Q: A histidine sits amid a mostly helical site on the target, probable prefoldin subunit 1 from Schizosaccharomyces. The target sequence is: MQNLASQIQEKAVDSQQQLRTIMVQIAAKERALKISELAKKELEDVGEDKAVYTSLGKMFMKSDLASVRTHLDAEMASLREDIEALQKKQTYHETTASNAEQHLQKIKESIS

The binder is a nanobody, numbered sequentially rather than by an antibody scheme, and starts as: EVQLVESGGGLVQAGGSLRLSCVASGITDSSTILAWYRQPPGNERDWVATILGDYTEYADSVKGRFTVSRDNAKNTLYLQMNSLEPEDTATYYCWDEDRNIWGQGTLVTVSS

Predicted structure:
Amino acid sequence: MQNLASQIQEKAVDSQQQLRTIMVQIAAKERALKISELAKKELEDVGEDKAVYTSLGKMFMKSDLASVRTHLDAEMASLREDIEALQKKQTYHETTASNAEQHLQKIKESIS
Amino acid sequence: EVQLVESGGGLVQAGGSLRLSCVASGITDSSTILAWYRQPPGNERDWVATILGDYTEYADSVKGRFTVSRDNAKNTLYLQMNSLEPEDTATYYCWDEDRNIWGQGTLVTVSS
């Protein structure tokens, strides 16, 4: 049967698994954010007489510069919110894993 | 945001009893790992008892005399201390392991 120490350890292992997944998710969203930042910077360099195309599935549609900038700004804001939320979860799981190790050691020292 | 506030400490004669309370402000549930630690004067903080759901464990020095419990409806952690000894004199802290949050402590003095 399980005891308290095994339950704490199981929870810590789950947190370590969550941490690995979260780190992958953050990296992916940081890459997407960087791509959007670069796209916005390139649009600042585009002249008004050049066509700008957006993707819709496997199709590209001509759009004006104002609409594209608005879309990029919204996407970047969403990505920043997602990264911030994931960073809070990352901190939570890092804390849980570290505390569990220290706590289990104290319990081990205090039981015979 | 979770904050922990201990209460119930004071002066008690050896052989007496005392019940400590730790009220959690914010969200905690039965899966939260909550613990009591104590710091005797001039010494390091030592583990006393831990609760996770229905699982409990106690340091050998207090086993059989102390009982940890929780009331989820009141978000309150309790430590019932019986057969108190002068060696139990310490500042008692509650701890949320998941979030690494400590209360401010409540002083227990056991006189002979």
């Amino acid at each position: 049967m399980q005891n308290l120490a095994s339950q704490i350890q199981e929870k810590a292992v789950d947190s370590q698994q969550q941490l690995r997944t979260i780190m992958v998710q953050i990296a992916a969203k940081e890459r997407a954010l960087k791509i959007s930042e670069l796209a916005k910077k390139e649009l600042e360099d585009v002249g008004e007489d050049k066509a700008v195309y957006t993707s819709l599935g496997k199709m590209f549609m001509k759009s004006d510069l104002a609409s594209v900038r608005t879309h990029l700004d919204a996407e970047m804001a969403s990505l920043r919110e997602d990264i911030e939320a994931l960073q809070k979860k990352q901190t939570y799981h890092e804390t849980t894993a570290s505390n569990a190790e220290q706590h289990l050691q104290k319990i081990k020292e205090s039981i015979s | 945001e979770v904050q922990l506030v201990e209460s119930g400490g004071g002066l008690v004669q050896a052989g007496g009893s005392l019940r400590l309370s730790c009220v959690a402000s914010g969200i905690t549930d039965s899966s939260t790992i909550l613990a009591w630690y104590r710091q005797p004067p001039g010494n390091e903080r030592d583990w006393v008892a831990t609760i996770l759901g229905d699982y409990t464990e106690y340091a050998d020095s207090v086993k059989g005399r102390f009982t940890v419990s929780r009331d989820n409806a009141k978000n309150t952690l309790y430590l019932q201390m019986n057969s108190l000894e002068p060696e139990d004199t310490a500042t008692y802290y509650c701890w949320d392991e998941d979030r690494n949050i400590w209360g401010q402590g409540t002083l227990v003095t056991v006189s002979s």

How are changes to it judged?

A: Each candidate is compared with the reference, the best design so far. No binder here has been made or tested; structures and binding effects alike are predictions.

Q: In the binder's CDR2, Y55 lies against target Q2, N3, L4 and Q7. Does Y55->N reduce binding?

A: Yes, predicted binding falls. N55 keeps L4 and hydrogen-bonds to Q7 but loses Q2 and N3, suggesting that a small amide cannot replace the ring's broad surface.

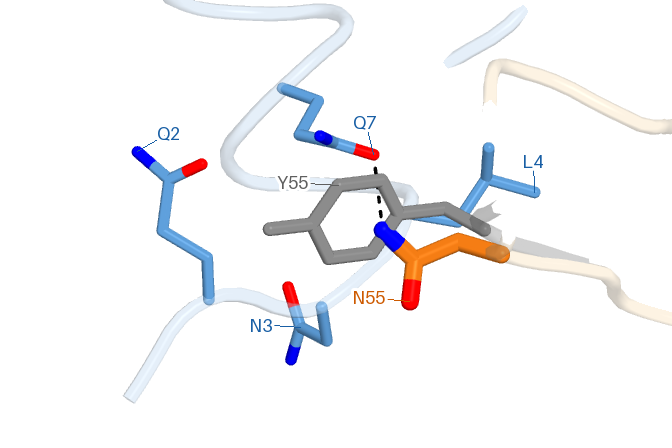
Y55->N beside target Q2, N3, L4 and Q7, with the old side chain gray, the new one orange and target residues blue. Here and below, any dashes link polar atoms that lie close in one sampled model; the text follows the consensus of the predictions, so the two can differ.

Q: E97 in CDR3 contacts target N99, A100 and H103. How does E97->Q alter recognition?

A: Predicted recognition improves, making this the reference. Q97 loses a hydrogen bond to the A100 backbone but keeps the other contacts. The gain may come from no longer burying a charge.

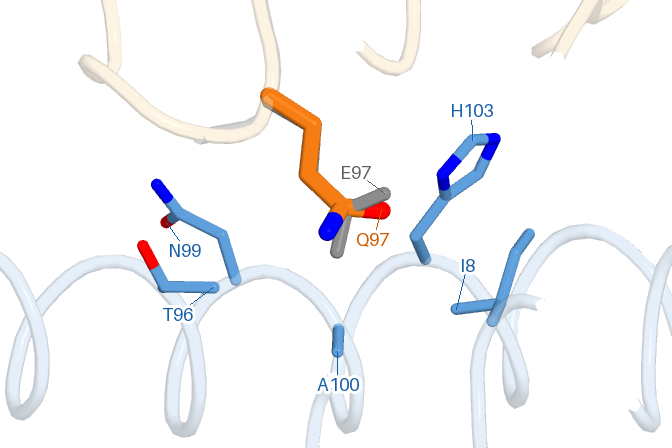
E97->Q beside target N99, A100 and H103.

Q: I33 in CDR1 touches target I8 and K11; in CDR2, T50 meets target L4 and H103, and L52 meets Q7. I wonder what I33->W, T50->I and L52->Y do together.

A: Modelled recognition suffers greatly, and no reliable pose emerges. Crowding or loss of threonine's hydrogen bond to H103 could be responsible.

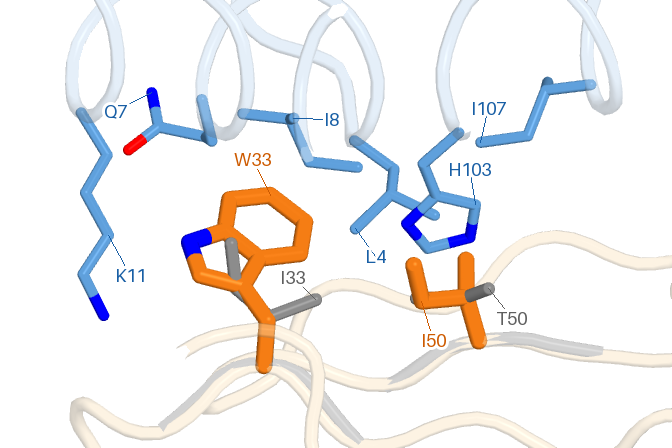
I33->W and T50->I, overlaid on the reference pose near target L4, I8, K11 and H103.

Q: Binder L52 touches target Q7, while D98 in CDR3 forms a salt bridge with target K11 and contacts Y92 and T96. Which direction does binding move with L52->F and D98->E?

A: Sharply downward, in the prediction. F52 adds contact with K11 and E98 keeps the salt bridge, so the contacts do not readily explain the drop.

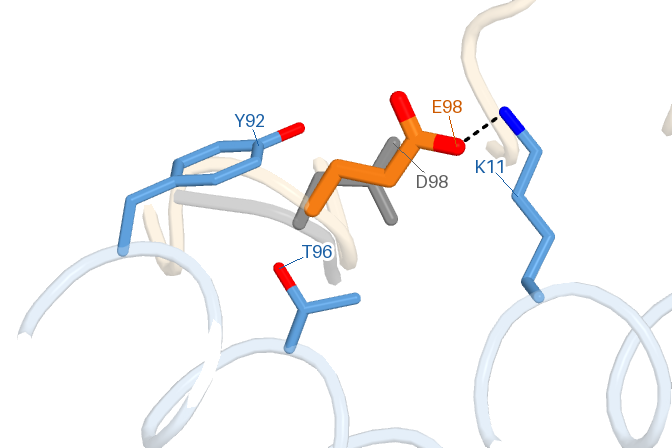
D98->E beside target K11, Y92 and T96.

Q: E57 in CDR2 rests on target L4 and I111, and N100 in CDR3 on target N99. Do E57->F and N100->L reduce binding?

A: Yes, predicted binding drops steeply, and the binder's placement becomes uncertain. Either position may need its polar side chain.

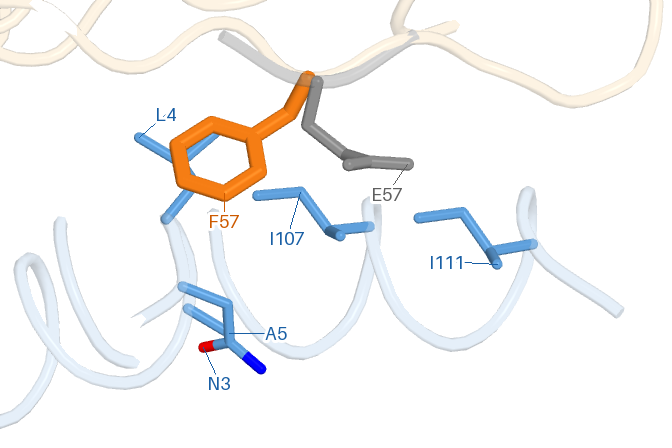
E57->F, overlaid on the reference pose near target L4, I107 and I111.

Q: Binder L52 reaches only target Q7, and Y58 in CDR2 grazes target I111. How do L52->Y and Y58->R alter recognition?

A: Computed recognition improves, and both changes enter the reference. Y52 spans target Q7, I8 and K11, while R58 stays peripheral. The ring's wider coverage is the likelier cause, though neither change is isolated.

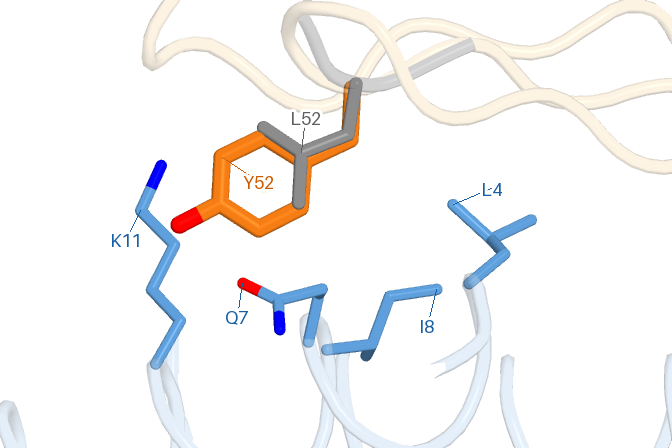
L52->Y beside target Q7, I8 and K11.

Q: T56 in CDR2 brushes target L4, and binder N100 touches target N99. What effect do T56->S and N100->G have on recognition?

A: It is predicted to suffer. Neither new residue holds a lasting contact, and binder Q97 no longer packs against target H103. Glycine may loosen CDR3.

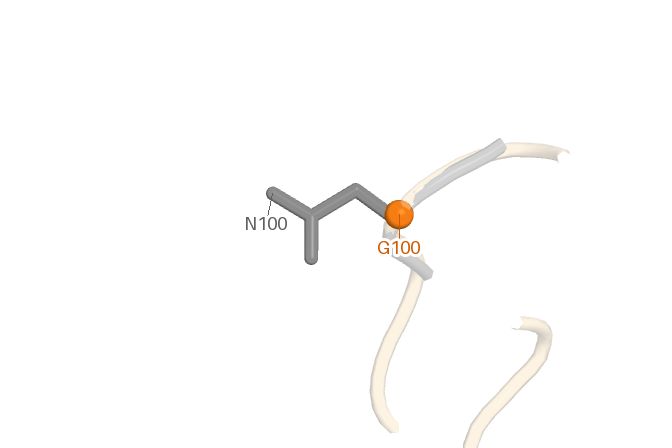
N100->G, with the old binder overlaid on the new pose and no target residue near enough to draw.

Q: Binder D98 engages target K11, Y92 and T96, and binder N100 meets target N99. Which way does binding move with D98->W and N100->Y?

A: Far downward in the model, with no dependable pose. The pair removes the acid facing K11 and adds bulky rings, and either could hurt.

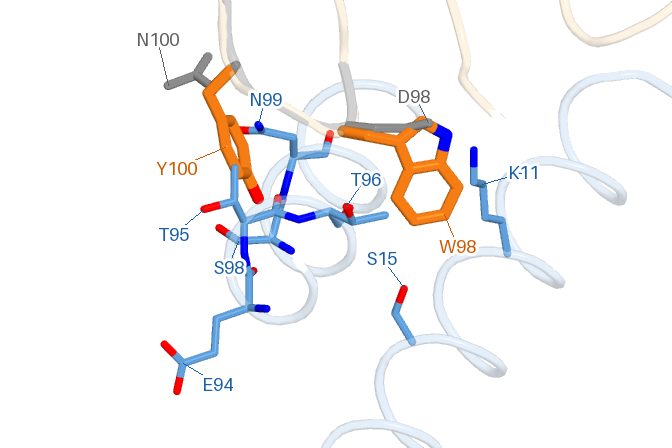
D98->W and N100->Y, overlaid on the reference pose near target K11, T96 and N99.

Q: Does D98->Q alone, replacing that same partner of target K11, reduce binding?

A: Yes, predicted binding falls greatly. The binder adopts a different pose, with Q98 against target N99. A neutral amide cannot form the salt bridge, which probably helps anchor this reference.

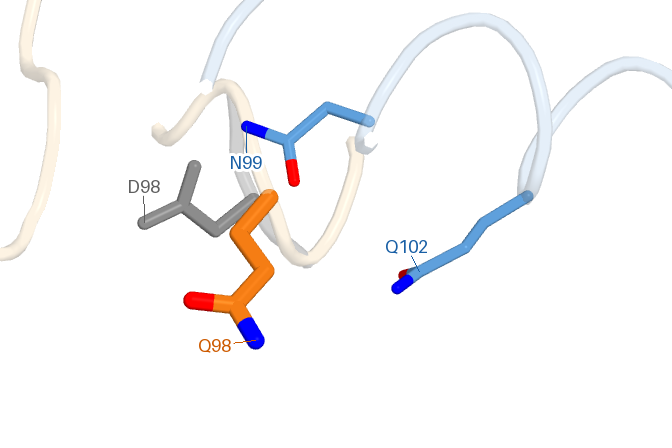
D98->Q near target N99 and Q102, with the old binder overlaid on the new pose.

Q: Next to binder D98 and its bridge to K11, binder R99 leans on target Y92. How do D98->P and R99->E alter recognition?

A: Predicted recognition worsens. P98 keeps the backbone hydrogen bond to target T96, but E99 scarcely reaches Y92. Target K11 loses its bridge and its contacts with binder S31 and I33, a plausible source of the decline.

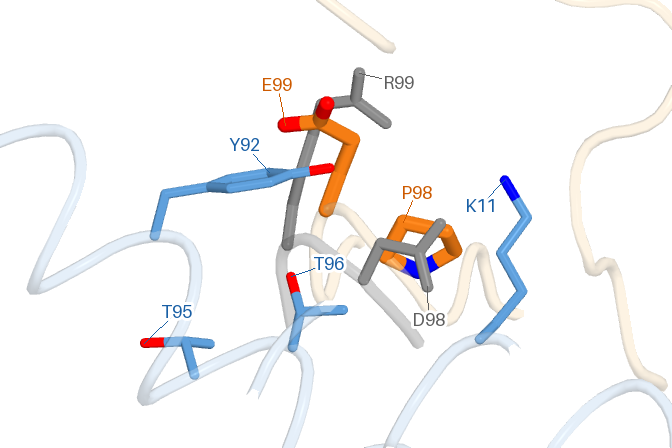
D98->P and R99->E beside target K11, Y92 and T96.

Q: The backbone of S31 in CDR1 hydrogen-bonds to target K11, which binder D98 also engages, and binder Q97 contacts target N99, A100 and H103. I wonder how S31->D, Q97->L and D98->Q affect recognition.

A: It improves in the prediction, and this candidate becomes the reference. D31 now forms the salt bridge with K11, and Q98 lies against target Y92 and T96. L97 keeps glutamine's packing without its hydrogen bond to H103. Since D98->Q alone fares badly, the relocated acid probably compensates, though leucine may contribute too.

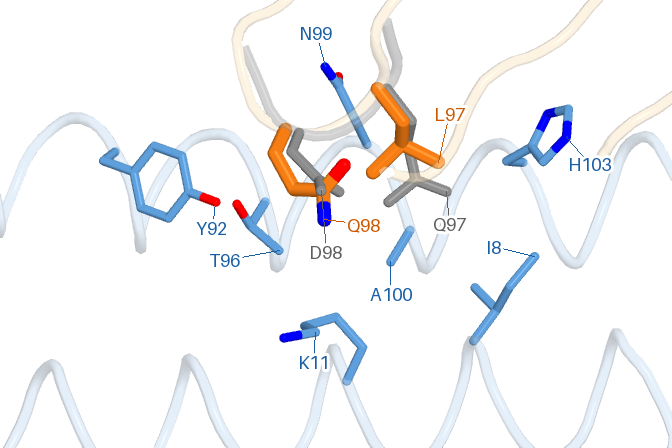
Q97->L and D98->Q beside target Y92, T96, N99, A100 and H103.

Q: Binder T50 touches target L4 and hydrogen-bonds to H103, while binder Y52 covers target Q7, I8 and K11. Which direction does binding move with T50->M and Y52->S?

A: Steeply downward, by prediction, with no trustworthy pose. Losing the hydrogen bond, the ring's coverage or both could explain it.

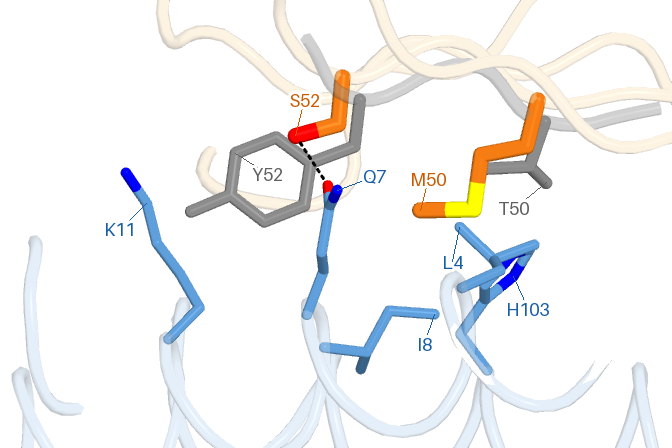
T50->M and Y52->S near target L4, Q7, I8, K11 and H103.

Q: Binder T50 and N100 hydrogen-bond to target H103 and N99, respectively. Do T50->L and N100->Y reduce binding?

A: Yes, expected binding is much weaker, and the pose is unresolved. Larger side chains may not fit where these small polar ones sit.

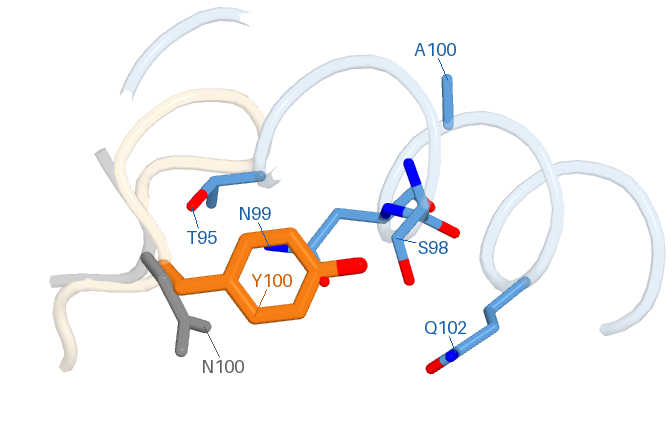
N100->Y, overlaid on the reference pose near target T95, N99 and Q102.

Q: Binder I33 and Y52 both touch target I8 and K11, and binder N100 bonds to target N99. How do I33->V, Y52->E and N100->H alter recognition?

A: Modelled recognition worsens greatly, leaving no clear placement. Less nonpolar cover over I8 is one possible cause, but no single change can be blamed.

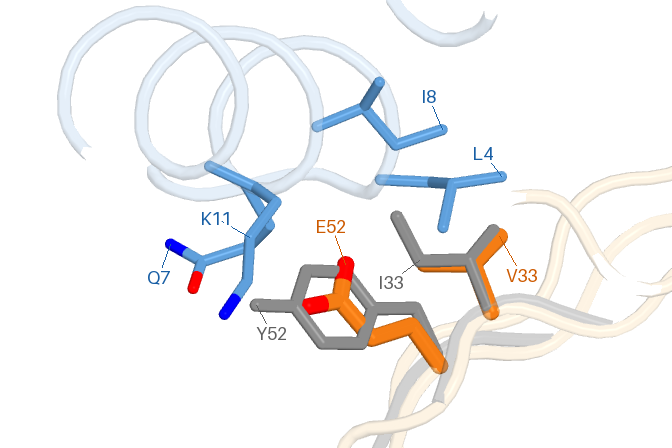
Y52->E and I33->V, overlaid on the reference pose near target Q7, I8 and K11.

Q: Binder Y52 and Y55 lie along the target between Q2 and K11, while binder T56 skims target L4. What effect do Y52->F, Y55->F and T56->Y have?

A: Predicted recognition looks essentially the same, so the reference stays. The contacts persist, suggesting that the rings at 52 and 55 matter more than their hydroxyls. That also casts suspicion on D98->E in its earlier pairing with L52->F, although the background differs.

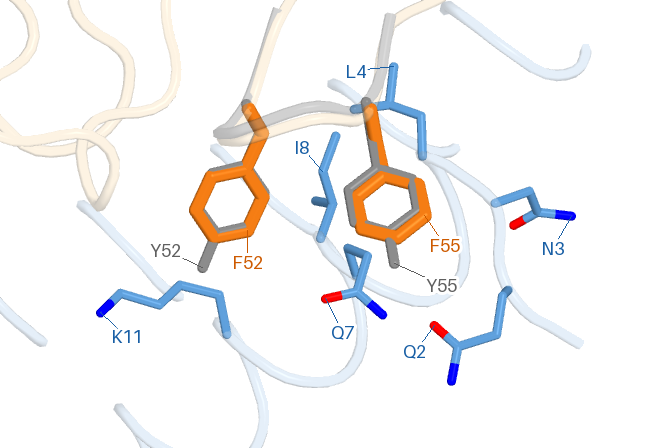
Y55->F and Y52->F beside target Q2, N3, L4, Q7, I8 and K11.

Q: Which way does binding move with T50->A alone, at the contact with target L4 and H103?

A: Far downward, as computed, and no pose is convincing. Both this smaller residue and the larger ones tried in combinations lack threonine's hydroxyl, so its hydrogen bond to H103 probably matters.

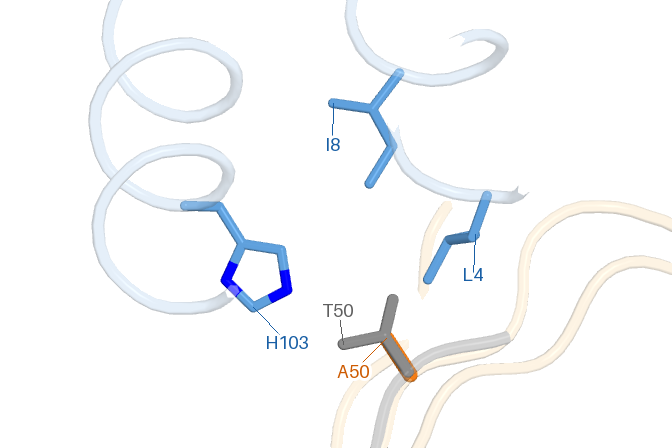
T50->A, overlaid on the reference pose near target L4, I8 and H103.

Q: Binder I33 sits against target I8 and K11. Does I33->S reduce binding?

A: Yes, predicted binding declines. S33 hardly reaches I8 and loses K11. Contacts gained elsewhere apparently cannot make up for the missing hydrophobic packing.

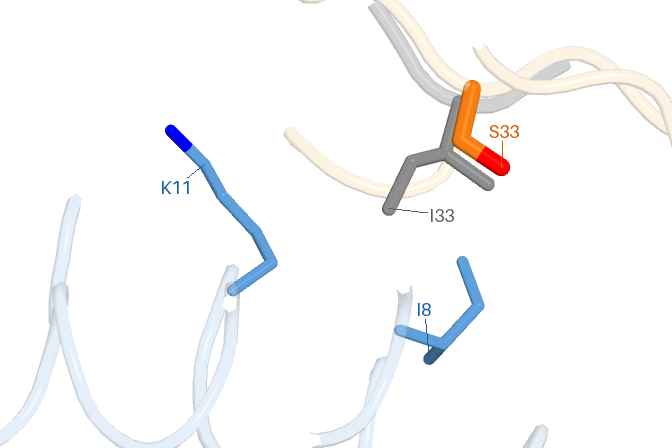
I33->S beside target I8 and K11.

Q: Binder Y52 covers target Q7, I8 and K11, and binder L97 meets target N99, A100 and H103. How do Y52->L and L97->F alter recognition?

A: It worsens greatly in the model. F97 reaches target I8 but leaves H103; binder L52 and I33 lose I8, and binder W95 loses H103. The ring at 97 may displace its neighbours while leucine at 52 covers less.

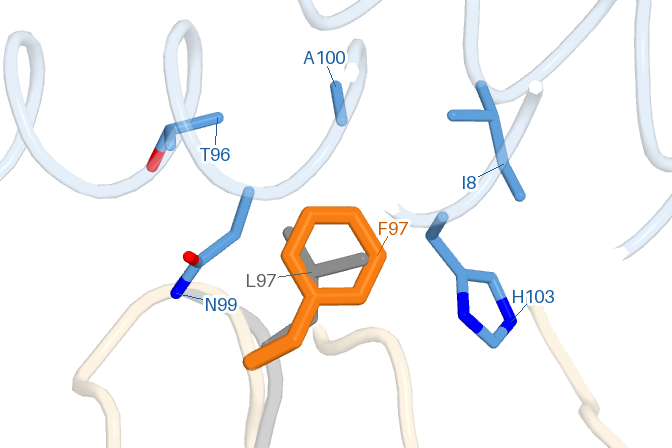
L97->F near target I8, N99, A100 and H103.

Q: I wonder what Y55->F does by itself, where the tyrosine meets target Q2, N3, L4 and Q7.

A: Predicted recognition is about the same, and the reference stands. F55 touches the same residues, so the hydroxyl appears dispensable.

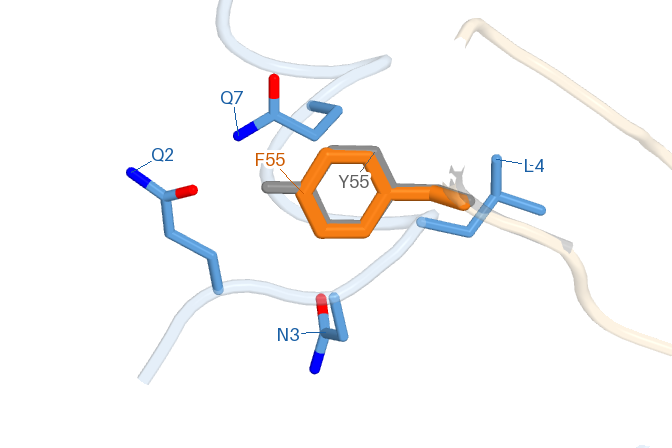
Y55->F beside target Q2, N3, L4 and Q7.

Q: Which design comes out best overall?

A: The one carrying S31->D, L52->Y, Y58->R, E97->L and D98->Q, which is predicted to bind far better than the start and has a confidently modelled interface. Its sequence is: EVQLVESGGGLVQAGGSLRLSCVASGITDSDTILAWYRQPPGNERDWVATIYGDYTERADSVKGRFTVSRDNAKNTLYLQMNSLEPEDTATYYCWDLQRNIWGQGTLVTVSS

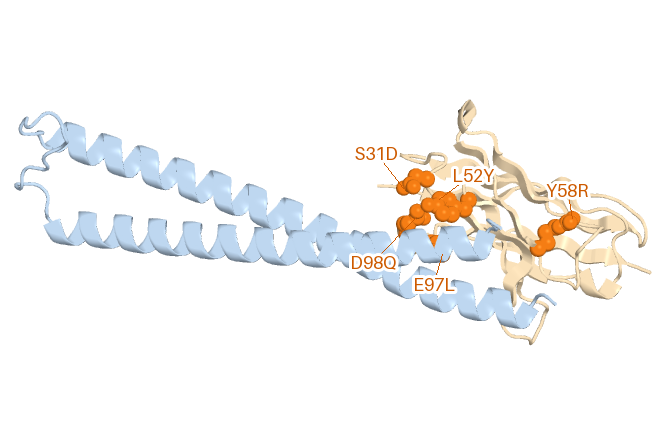
The whole final complex, with the target pale blue, the binder pale orange and side chains that differ from the start as orange spheres.

Q: What does this target want from a binder?

A: The predictions favor an aspartate facing target K11, supplied from binder position 98 or, in the best design, 31. They favor hydrophobic I33 against target I8, and aromatic rings at 52 and 55 along the target's N-terminal stretch, where tyrosine and phenylalanine serve about equally. Around target H103, they favor threonine at binder position 50 and an uncharged, medium-sized residue at 97, such as leucine or glutamine.

Binder Y37, W47, D60 and W95 also line the interface, along the target's C-terminal stretch, but no candidate varies them. Binder E57 and N100 seem worth keeping, although that evidence comes only from combined changes.

The predictions argue against leaving target K11 without an acidic partner, removing the hydroxyl at binder position 50, or putting small polar residues at 33 or 55. Less certainly, they also disfavor bulky rings at 97, 98 and 100.